Redesigning an antibody Fv against a pentapeptide repeat protein

The target is a pentapeptide repeat-containing protein from Lapidilactobacillus, or possibly one domain of it: MTTTFILPNLQPAQFTDLLKVEDAYLSQVEINQQQVDQLEIYHAIIEQARLTQLDLTNCDLEKFDLNQVEIKNCDFSNCHFEEATFYQVHFVNCKLIGATFDQAYLGDVTFEHCQLSLTNWHQLTAKQTAFTDCDLSDADFSEAKLTKTTFSGSRLEQASFLGTSLKNLDLSESIFKNLGVQMGDLYGVKLDQEQAARFAQIFLNVKISDPTD

The starting Fv, numbered sequentially along each chain (H: heavy, L: light, no prefix for target residues), is: VH: EVQLQESGPSLVKPSQTLSLTCSVTGDSITSNDWSWIRKFPGNKLEYMGYISNNGNTYYHPSLKSRISITRDTSKNQYYLQLNSVTTEDTATYYCARYRSGYWGQGTSVTVSS VL: DIVLTQSPATLSVTPGDSVSLSCRASQSVVDKLHWYQQKSHESPRLLIKYADERVSGIPSRFSGSGSGTDFTLSINSVETEDFGMYFCQQSFPQPFTFGGGTKLEIK

A model of the two together, with the target as the first chain:
Amino acid sequence: MTTTFILPNLQPAQFTDLLKVEDAYLSQVEINQQQVDQLEIYHAIIEQARLTQLDLTNCDLEKFDLNQVEIKNCDFSNCHFEEATFYQVHFVNCKLIGATFDQAYLGDVTFEHCQLSLTNWHQLTAKQTAFTDCDLSDADFSEAKLTKTTFSGSRLEQASFLGTSLKNLDLSESIFKNLGVQMGDLYGVKLDQEQAARFAQIFLNVKISDPTD
Amino acid sequence: EVQLQESGPSLVKPSQTLSLTCSVTGDSITSNDWSWIRKFPGNKLEYMGYISNNGNTYYHPSLKSRISITRDTSKNQYYLQLNSVTTEDTATYYCARYRSGYWGQGTSVTVSS
Amino acid sequence: DIVLTQSPATLSVTPGDSVSLSCRASQSVVDKLHWYQQKSHESPRLLIKYADERVSGIPSRFSGSGSGTDFTLSINSVETEDFGMYFCQQSFPQPFTFGGGTKLEIK
């Protein structure tokens, strides 16, 4: 459940304006229809903003800091967001294939209809975060801390949660055949019947009967 | 070098409007966000609000009904107006560039009849 | 409103000592916690922004750490010019608030 926020009047800006200010900071801006390639900015900060049709290619944005930002129809594929901090951020219809978020923090963040395959979320801390109708195939959520985080309607095929407790999380509305987990990480997770049977087969080598007689 | 300087009256009568000016040199007020902060007797600091690089404002909720922060980009100045003052508004007032180490020297304002 | 509680209220030290000042938030501010120094008859000076980022021109003996609700300003080998008041300030959520301060004084 993600808290909505209200944006003020916004001024048009360029993503590269982050390079024109001493502290790499933009506030109360909108960035539309821009393409940026191979930019490196340490601790770039964007607050109270709208990003639409912004394409970042091969950008290194270590400690990228977003607060109250709407992001729609953007492509951040293969970008580096290690140690990023996102608070009250909404991604809609975005492509982030192969992006890296090692040791990031997400608080009150939503991803809706996003392409997030092959993303790296190793040691992520996420609170009140939702991945709704997203493709998270082959994503790495190993050693993460997930609280009040949901994956409703999202594809998790071959995603890894090794070393990540799934206690109190609900995977019953997510889509996967195979998921990288340790048996202990499943304690307290909510699954549908097919998912539960699948894990029983994987971890306990049980046979699932088919009463067709 | 960025420098900020507050100016305005040091004495204002109750129920009147406090008006202060911050003059900025070494930076354009349209390229950053600019704040007003005050320090009460007893060392309590209050963040009053700011005006953003595009002219939008944020105000502390307790002040919202009587505060106004405006700017004049041609003079590179921004302003504080605080209406209907009382003796509880007696403080040292600072202008500052948001999220930076650039503060003015402060101007002491006393509200007294 | 977020309440920032600073401790100790007063810290008496000898130059050369290393010290830590605490700021605790009543709820999480993530990393949006900043540290100011204010010497007598001077305006506040920003030392650390976003919990751990030292501002350009601030001596390396100052450092910050923490996230969420618990934050620390550290001063390695206090110098005589460091005595004064230290305030923490949070910049999210609104309204922005300051802590009550810690006085660093010579022993």

All structures and binding outcomes here come from prediction rather than measurement.

The H:S31W + H:D33N + L:D31S variant is predicted to interact less strongly than the starting design, which remains the parent sequence. Originally, H:Asp33 hydrogen-bonds to Tyr25, H:Ser31 has no steady contact, and L:Asp31 sits near the like-charged Asp65. Removing that repulsion looks sensible, but the variant cannot be placed reliably on the target, so any benefit is hidden.

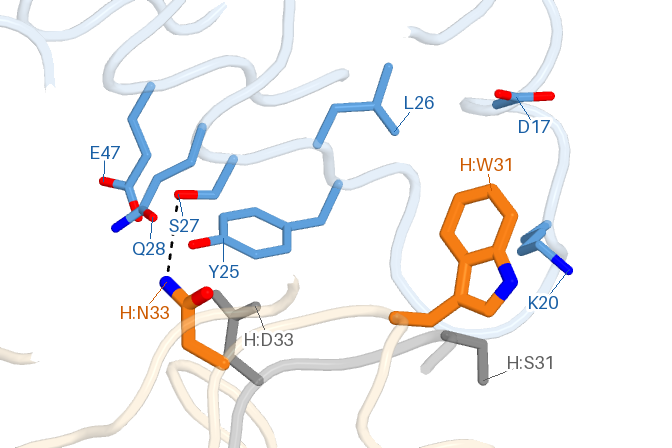
H:D33N and H:S31W near Tyr25 and Ser27, with old side chains in gray, new ones in orange and target residues in blue. Throughout, dashed lines are the polar contacts of just the one model drawn; some don't hold up in repeat predictions, and the text doesn't count them.

For H:N54T + L:D52Y + L:E53T, predicted affinity falls sharply, and the parent sequence stays. H:Asn54 rests against Gln11, while in CDR-L2, L:Asp52 forms a salt bridge with Lys63 and L:Glu53 hydrogen-bonds to His43. The new complex is too uncertain to read, but removing both carboxylates from this basic patch is a plausible cost.

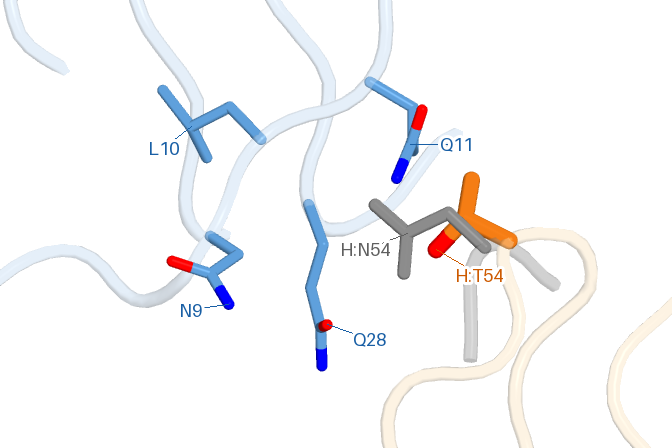
H:N54T beside Asn9, Gln11 and Gln28.

H:D33E + L:K49R tightens the modelled hold on the target and becomes the parent sequence. With its extra methylene, H:Glu33 in CDR-H1 keeps a hydrogen bond to Tyr25 and also reaches Ser27. The framework residue L:Arg49 preserves lysine's salt bridge with Asp23, which H:Arg99 now also engages. Either substitution could be responsible.

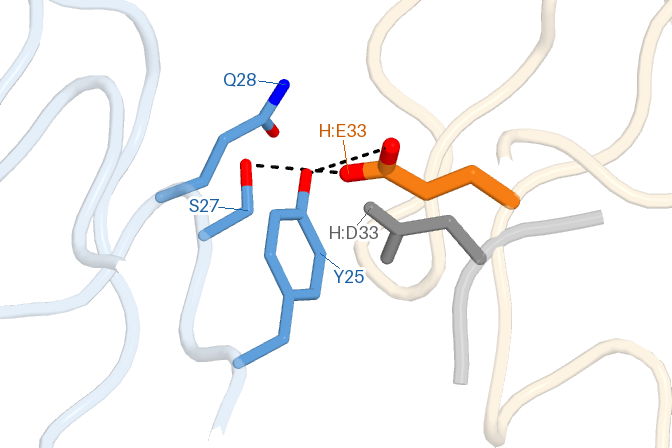
H:D33E beside Tyr25, Ser27 and Gln28.

The H:Y98I + L:E53K + L:F92D complex is expected to bind far less tightly, so the parent sequence is kept. There, H:Tyr98 only brushes Tyr25 and Glu47, and L:Glu53 grazes His43, but L:Phe92 in CDR-L3 lies against Asn67, Gln68 and Tyr87. No dependable placement emerges for the variant. A small, charged aspartate is probably a poor substitute for that ring, and the new lysine may be repelled by Lys63.

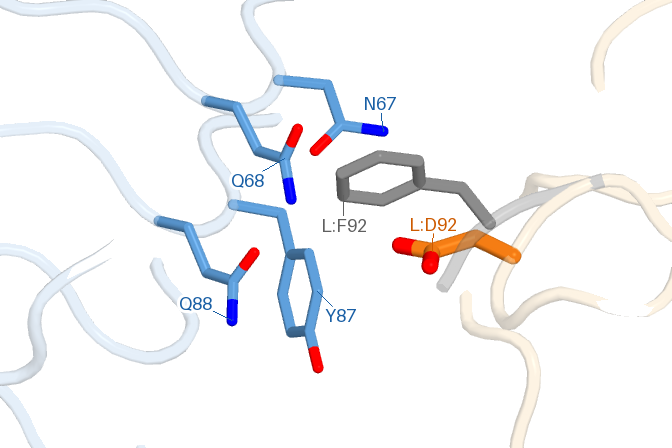
L:F92D among Asn67, Gln68, Tyr87 and Gln88.

H:Y50S + L:E53G + L:P93G greatly weakens predicted binding and is dropped. H:Tyr50 skims Gln28 and Gln48, L:Glu53 skims His43, and L:Pro93 has no lasting contact. Such light contacts do not explain why the variant finds no clear position, although the new glycines might make the loops too flexible.

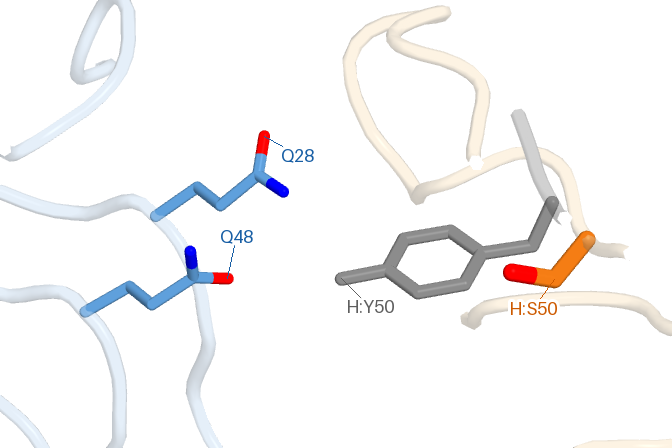
H:Y50S near Gln28 and Gln48.

The L:K32R + L:R49K + L:F92R variant loses much of its computed interaction strength and is set aside. Its geometry is unresolved. In the parent sequence, L:Lys32 pairs with Asp65 and L:Arg49 with Asp23, and both replacements keep the charge. Suspicion therefore falls on losing the L:Phe92 ring beside Tyr87, though a bulkier arginine could also fit poorly at Asp65.

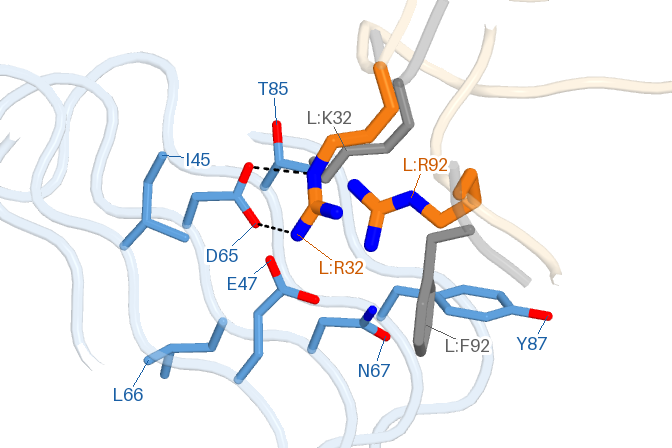
L:F92R and L:K32R near Asp65, Asn67, Thr85 and Tyr87.

With H:S52D + L:F92M, predicted affinity is compromised, and the parent sequence stands. H:Asp52 keeps serine's hydrogen bond to Gln28 and packs closer against it. L:Met92 still meets Tyr87 but loses Asn67 and Gln68, suggesting that a flexible chain covers this surface less well than a flat ring. The aspartate may share the blame.

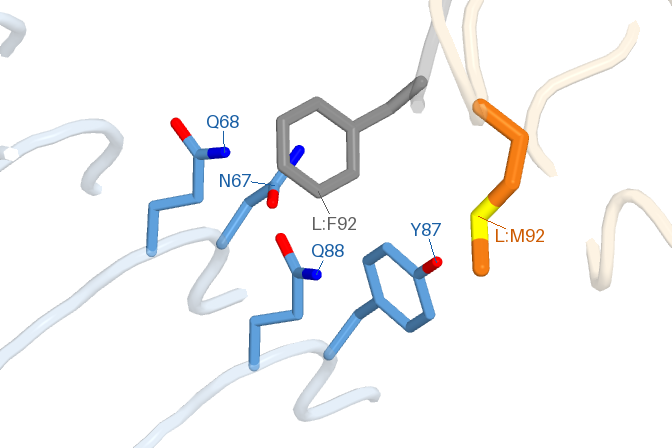
L:F92M near Asn67, Gln68 and Tyr87.

H:N53Q leaves the predicted hold tighter and is carried forward. In CDR-H2, asparagine only just reaches Gln11 and Ser27, whereas the longer glutamine hydrogen-bonds to the Ser27 backbone. This lone substitution earns the credit, probably through that extra reach, even though L:Phe92 loses touch with Gln68.

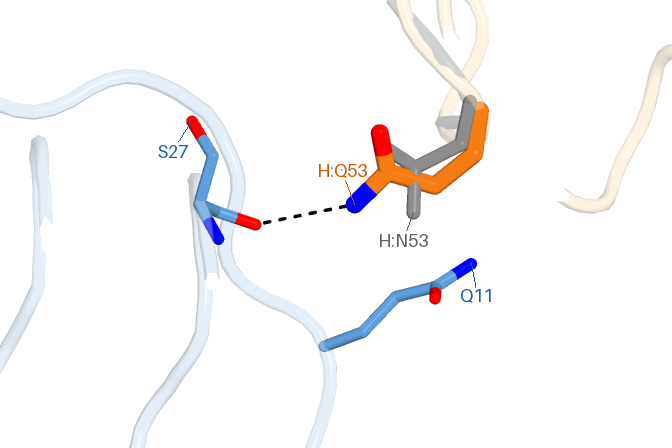
H:N53Q beside Gln11 and Ser27.

The H:N32Y + H:N56S + L:P93I complex is modelled as binding more tightly and becomes the parent sequence. Two positions without steady contacts join the interface: H:Tyr32 lies against Val21 and Glu22 and hydrogen-bonds to the Glu22 backbone, while L:Ile93 meets Tyr87. H:Ser56 gives up asparagine's contact with Pro8 and its hydrogen bonds to the Asn9 backbone and Gln28.

Elsewhere, H:Glu33 and H:Tyr98 settle against Tyr25, bringing the glutamate near the like-charged Glu47. H:Glu33 and H:Gln53 lose their hydrogen bonds to Ser27, and H:Ser52 its bond to Gln28. The added packing appears to outweigh these polar losses.

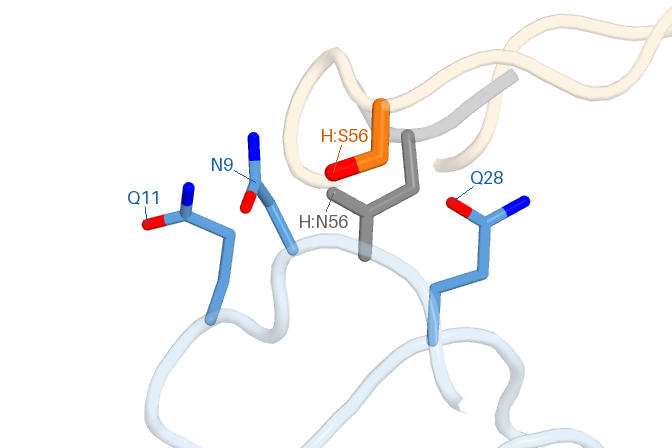
H:N56S near Asn9, Gln11 and Gln28, with the previous binder overlaid on the new pose.

H:E33M + L:V30F + L:K32T severely weakens computed binding and is not kept. H:Glu33 lies against Tyr25, with a backbone hydrogen bond, and L:Val30 touches Thr85 and Tyr105. L:Lys32 forms a salt bridge with Asp65 and hydrogen-bonds to Thr85. The variant yields no trustworthy structure, but threonine lacks lysine's charge and length, and phenylalanine may crowd the valine site.

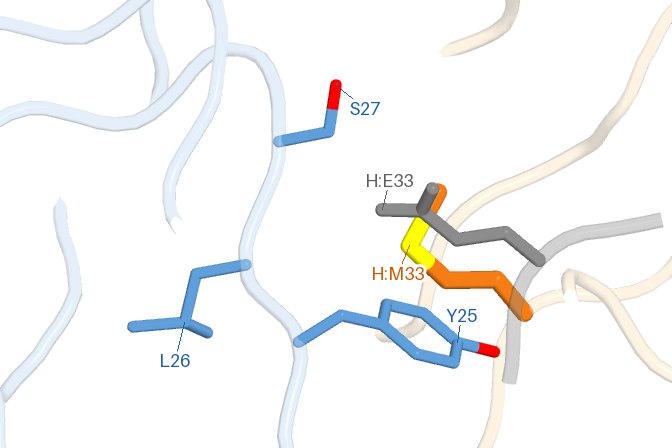
H:E33M beside Tyr25, Leu26 and Ser27.

The L:V55E variant keeps about the same predicted interaction strength, and the parent sequence is unchanged. Neither valine nor glutamate makes steady contact from this CDR-L2 position, so the added charge apparently has little to act on.

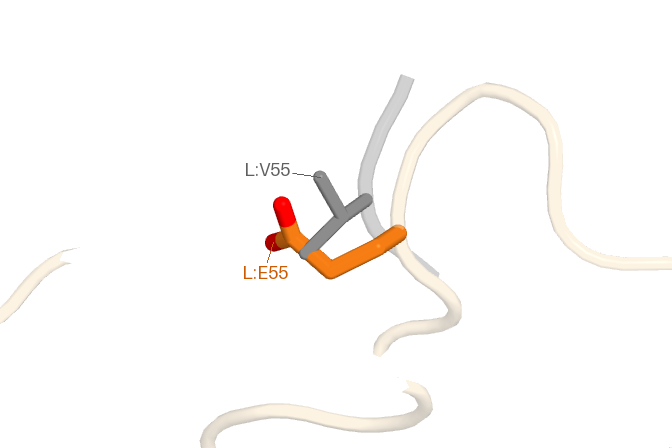
L:V55E, with no target residue close enough to draw.

For H:S31Y + L:R49Y + L:E53L, expected affinity drops steeply, and the variant is discarded. H:Ser31 only grazes Val21, but L:Arg49 pairs with Asp23, and L:Glu53 now hydrogen-bonds to Tyr42 and forms a salt bridge with Lys63. Where the variant sits is unclear. Its uncharged replacements can make neither salt bridge, a likely contributor.

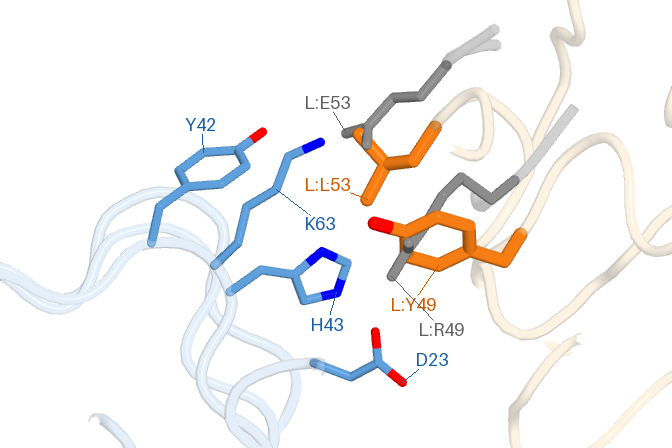
L:E53L and L:R49Y near Asp23, Tyr42, His43 and Lys63.

H:Y32R + H:E33D + L:I93V loosens the modelled hold, so the parent sequence stays. H:Arg32 still covers Val21 and Glu22 but trades tyrosine's backbone hydrogen bond for a salt bridge with Asp23, which L:Arg49 loses. H:Asp33 retains Tyr25 without the close approach to Glu47, and L:Val93 retains Tyr87. The new salt bridge may merely replace an existing one.

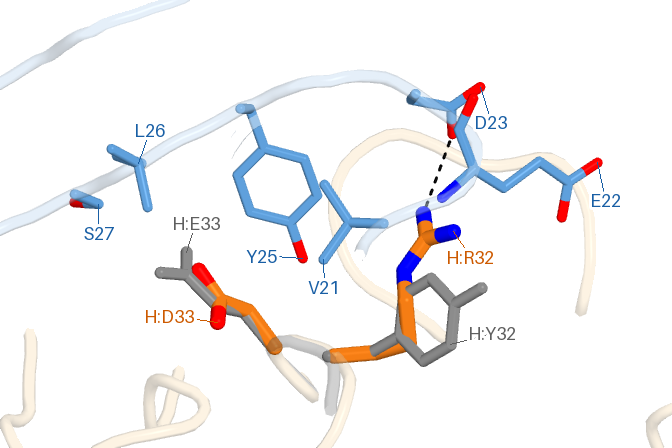
H:Y32R and H:E33D near Val21, Glu22, Asp23 and Tyr25.

The H:Y32T complex is predicted to bind less tightly and is not carried forward. Threonine loses Val21 and Glu22 and only brushes Tyr25, while L:Glu53 lets go of Tyr42 and Lys63. This single substitution isolates the value of H:Tyr32, whose large ring and hydrogen bond may help seat the whole Fv.

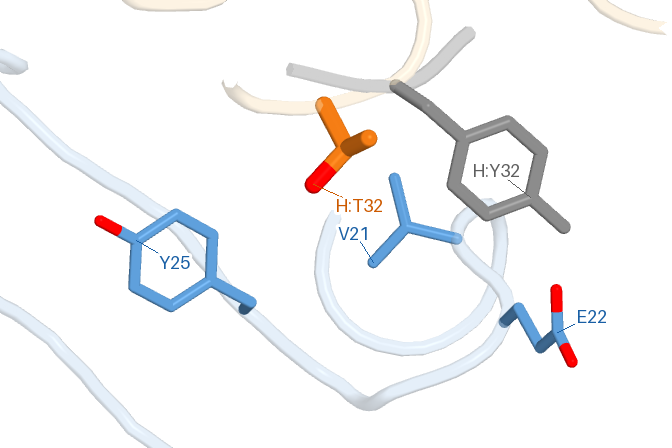
H:Y32T near Val21, Glu22 and Tyr25.

H:E33D + H:Q53R + H:Y98L has little effect on predicted binding, and the parent sequence is retained. H:Asp33 keeps Tyr25 and avoids Glu47. H:Arg53, replacing a glutamine no longer in contact, lies against Tyr25 and hydrogen-bonds to its backbone. H:Leu98 forfeits tyrosine's packing with Tyr25 and hydrogen bond to Glu47. H:Tyr32 gains Asp23, but L:Arg49 loses it, and H:Asp27 approaches the like-charged Glu22. Gains and losses seem to cancel.

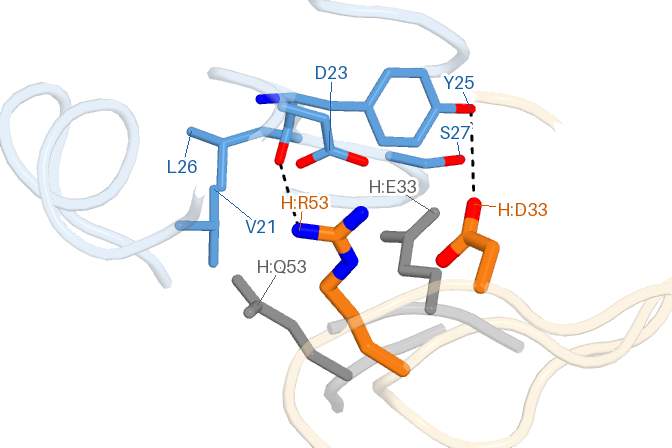
H:E33D and H:Q53R near Asp23, Tyr25 and Ser27.

The H:Y50T + L:R49K + L:F96W variant gains predicted interaction strength and becomes the parent sequence. H:Thr50 sheds tyrosine's glancing contacts with Ser27, Gln28, Glu47 and Gln48, and L:Lys49 lacks arginine's salt bridge with Asp23. Position L:96 makes no steady contact as either phenylalanine or tryptophan. These contacts do not explain the gain, which might come from repacking within the Fv.

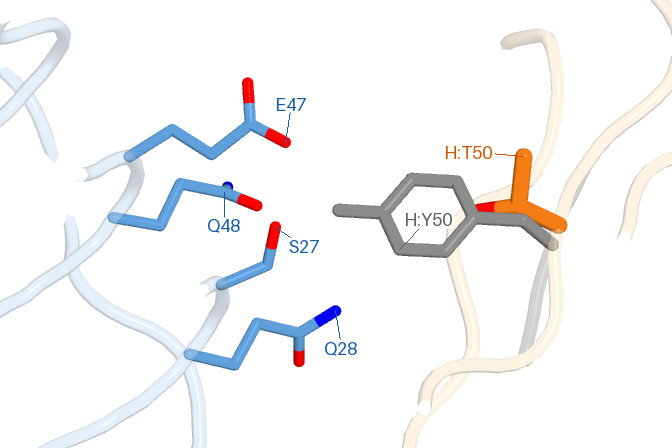
H:Y50T near Ser27, Gln28, Glu47 and Gln48.

This last variant is the best overall, with a confidently modelled interface and far stronger predicted binding than the start. It carries H:N32Y + H:D33E + H:Y50T + H:N53Q + H:N56S + L:P93I + L:F96W, with L:49 back to lysine.

Its sequence is: VH: EVQLQESGPSLVKPSQTLSLTCSVTGDSITSYEWSWIRKFPGNKLEYMGTISQNGSTYYHPSLKSRISITRDTSKNQYYLQLNSVTTEDTATYYCARYRSGYWGQGTSVTVSS VL: DIVLTQSPATLSVTPGDSVSLSCRASQSVVDKLHWYQQKSHESPRLLIKYADERVSGIPSRFSGSGSGTDFTLSINSVETEDFGMYFCQQSFIQPWTFGGGTKLEIK

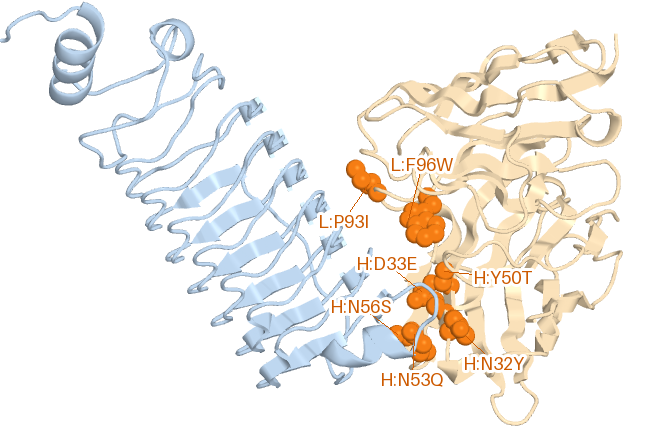
The final complex, with the target in pale blue, the binder in pale orange and side chains that differ from the start as orange spheres.

Against this target, the predictions favor aromatic and nonpolar packing flanked by complementary charges. On the heavy chain, they favor tyrosine at H:32 over Val21 and Glu22, and an acidic residue at H:33 beside Tyr25, with glutamate also able to reach Ser27. H:Tyr98 covers Tyr25 and hydrogen-bonds to Glu47, though it can be lost alongside other changes. The CDR-H3 arginines, never varied here, meet the target's acids: H:Arg97 pairs with Glu22 and Asp23, and H:Arg99 with Glu47.

On the light chain, the predictions favor L:Phe92 across Thr85, Tyr87 and Tyr105, with L:Ile93 and L:Val30 adding nonpolar contact and L:Tyr50 against His43. L:Lys32 suits Asp65 and Thr85, and L:Glu53 suits Lys63 and Tyr42, while the salt bridge from L:49 appears dispensable. The predictions argue against shrinking H:Tyr32 and, less certainly because those substitutions came in groups, against replacing the L:Phe92 ring or removing the charge at H:33, L:32 or L:53.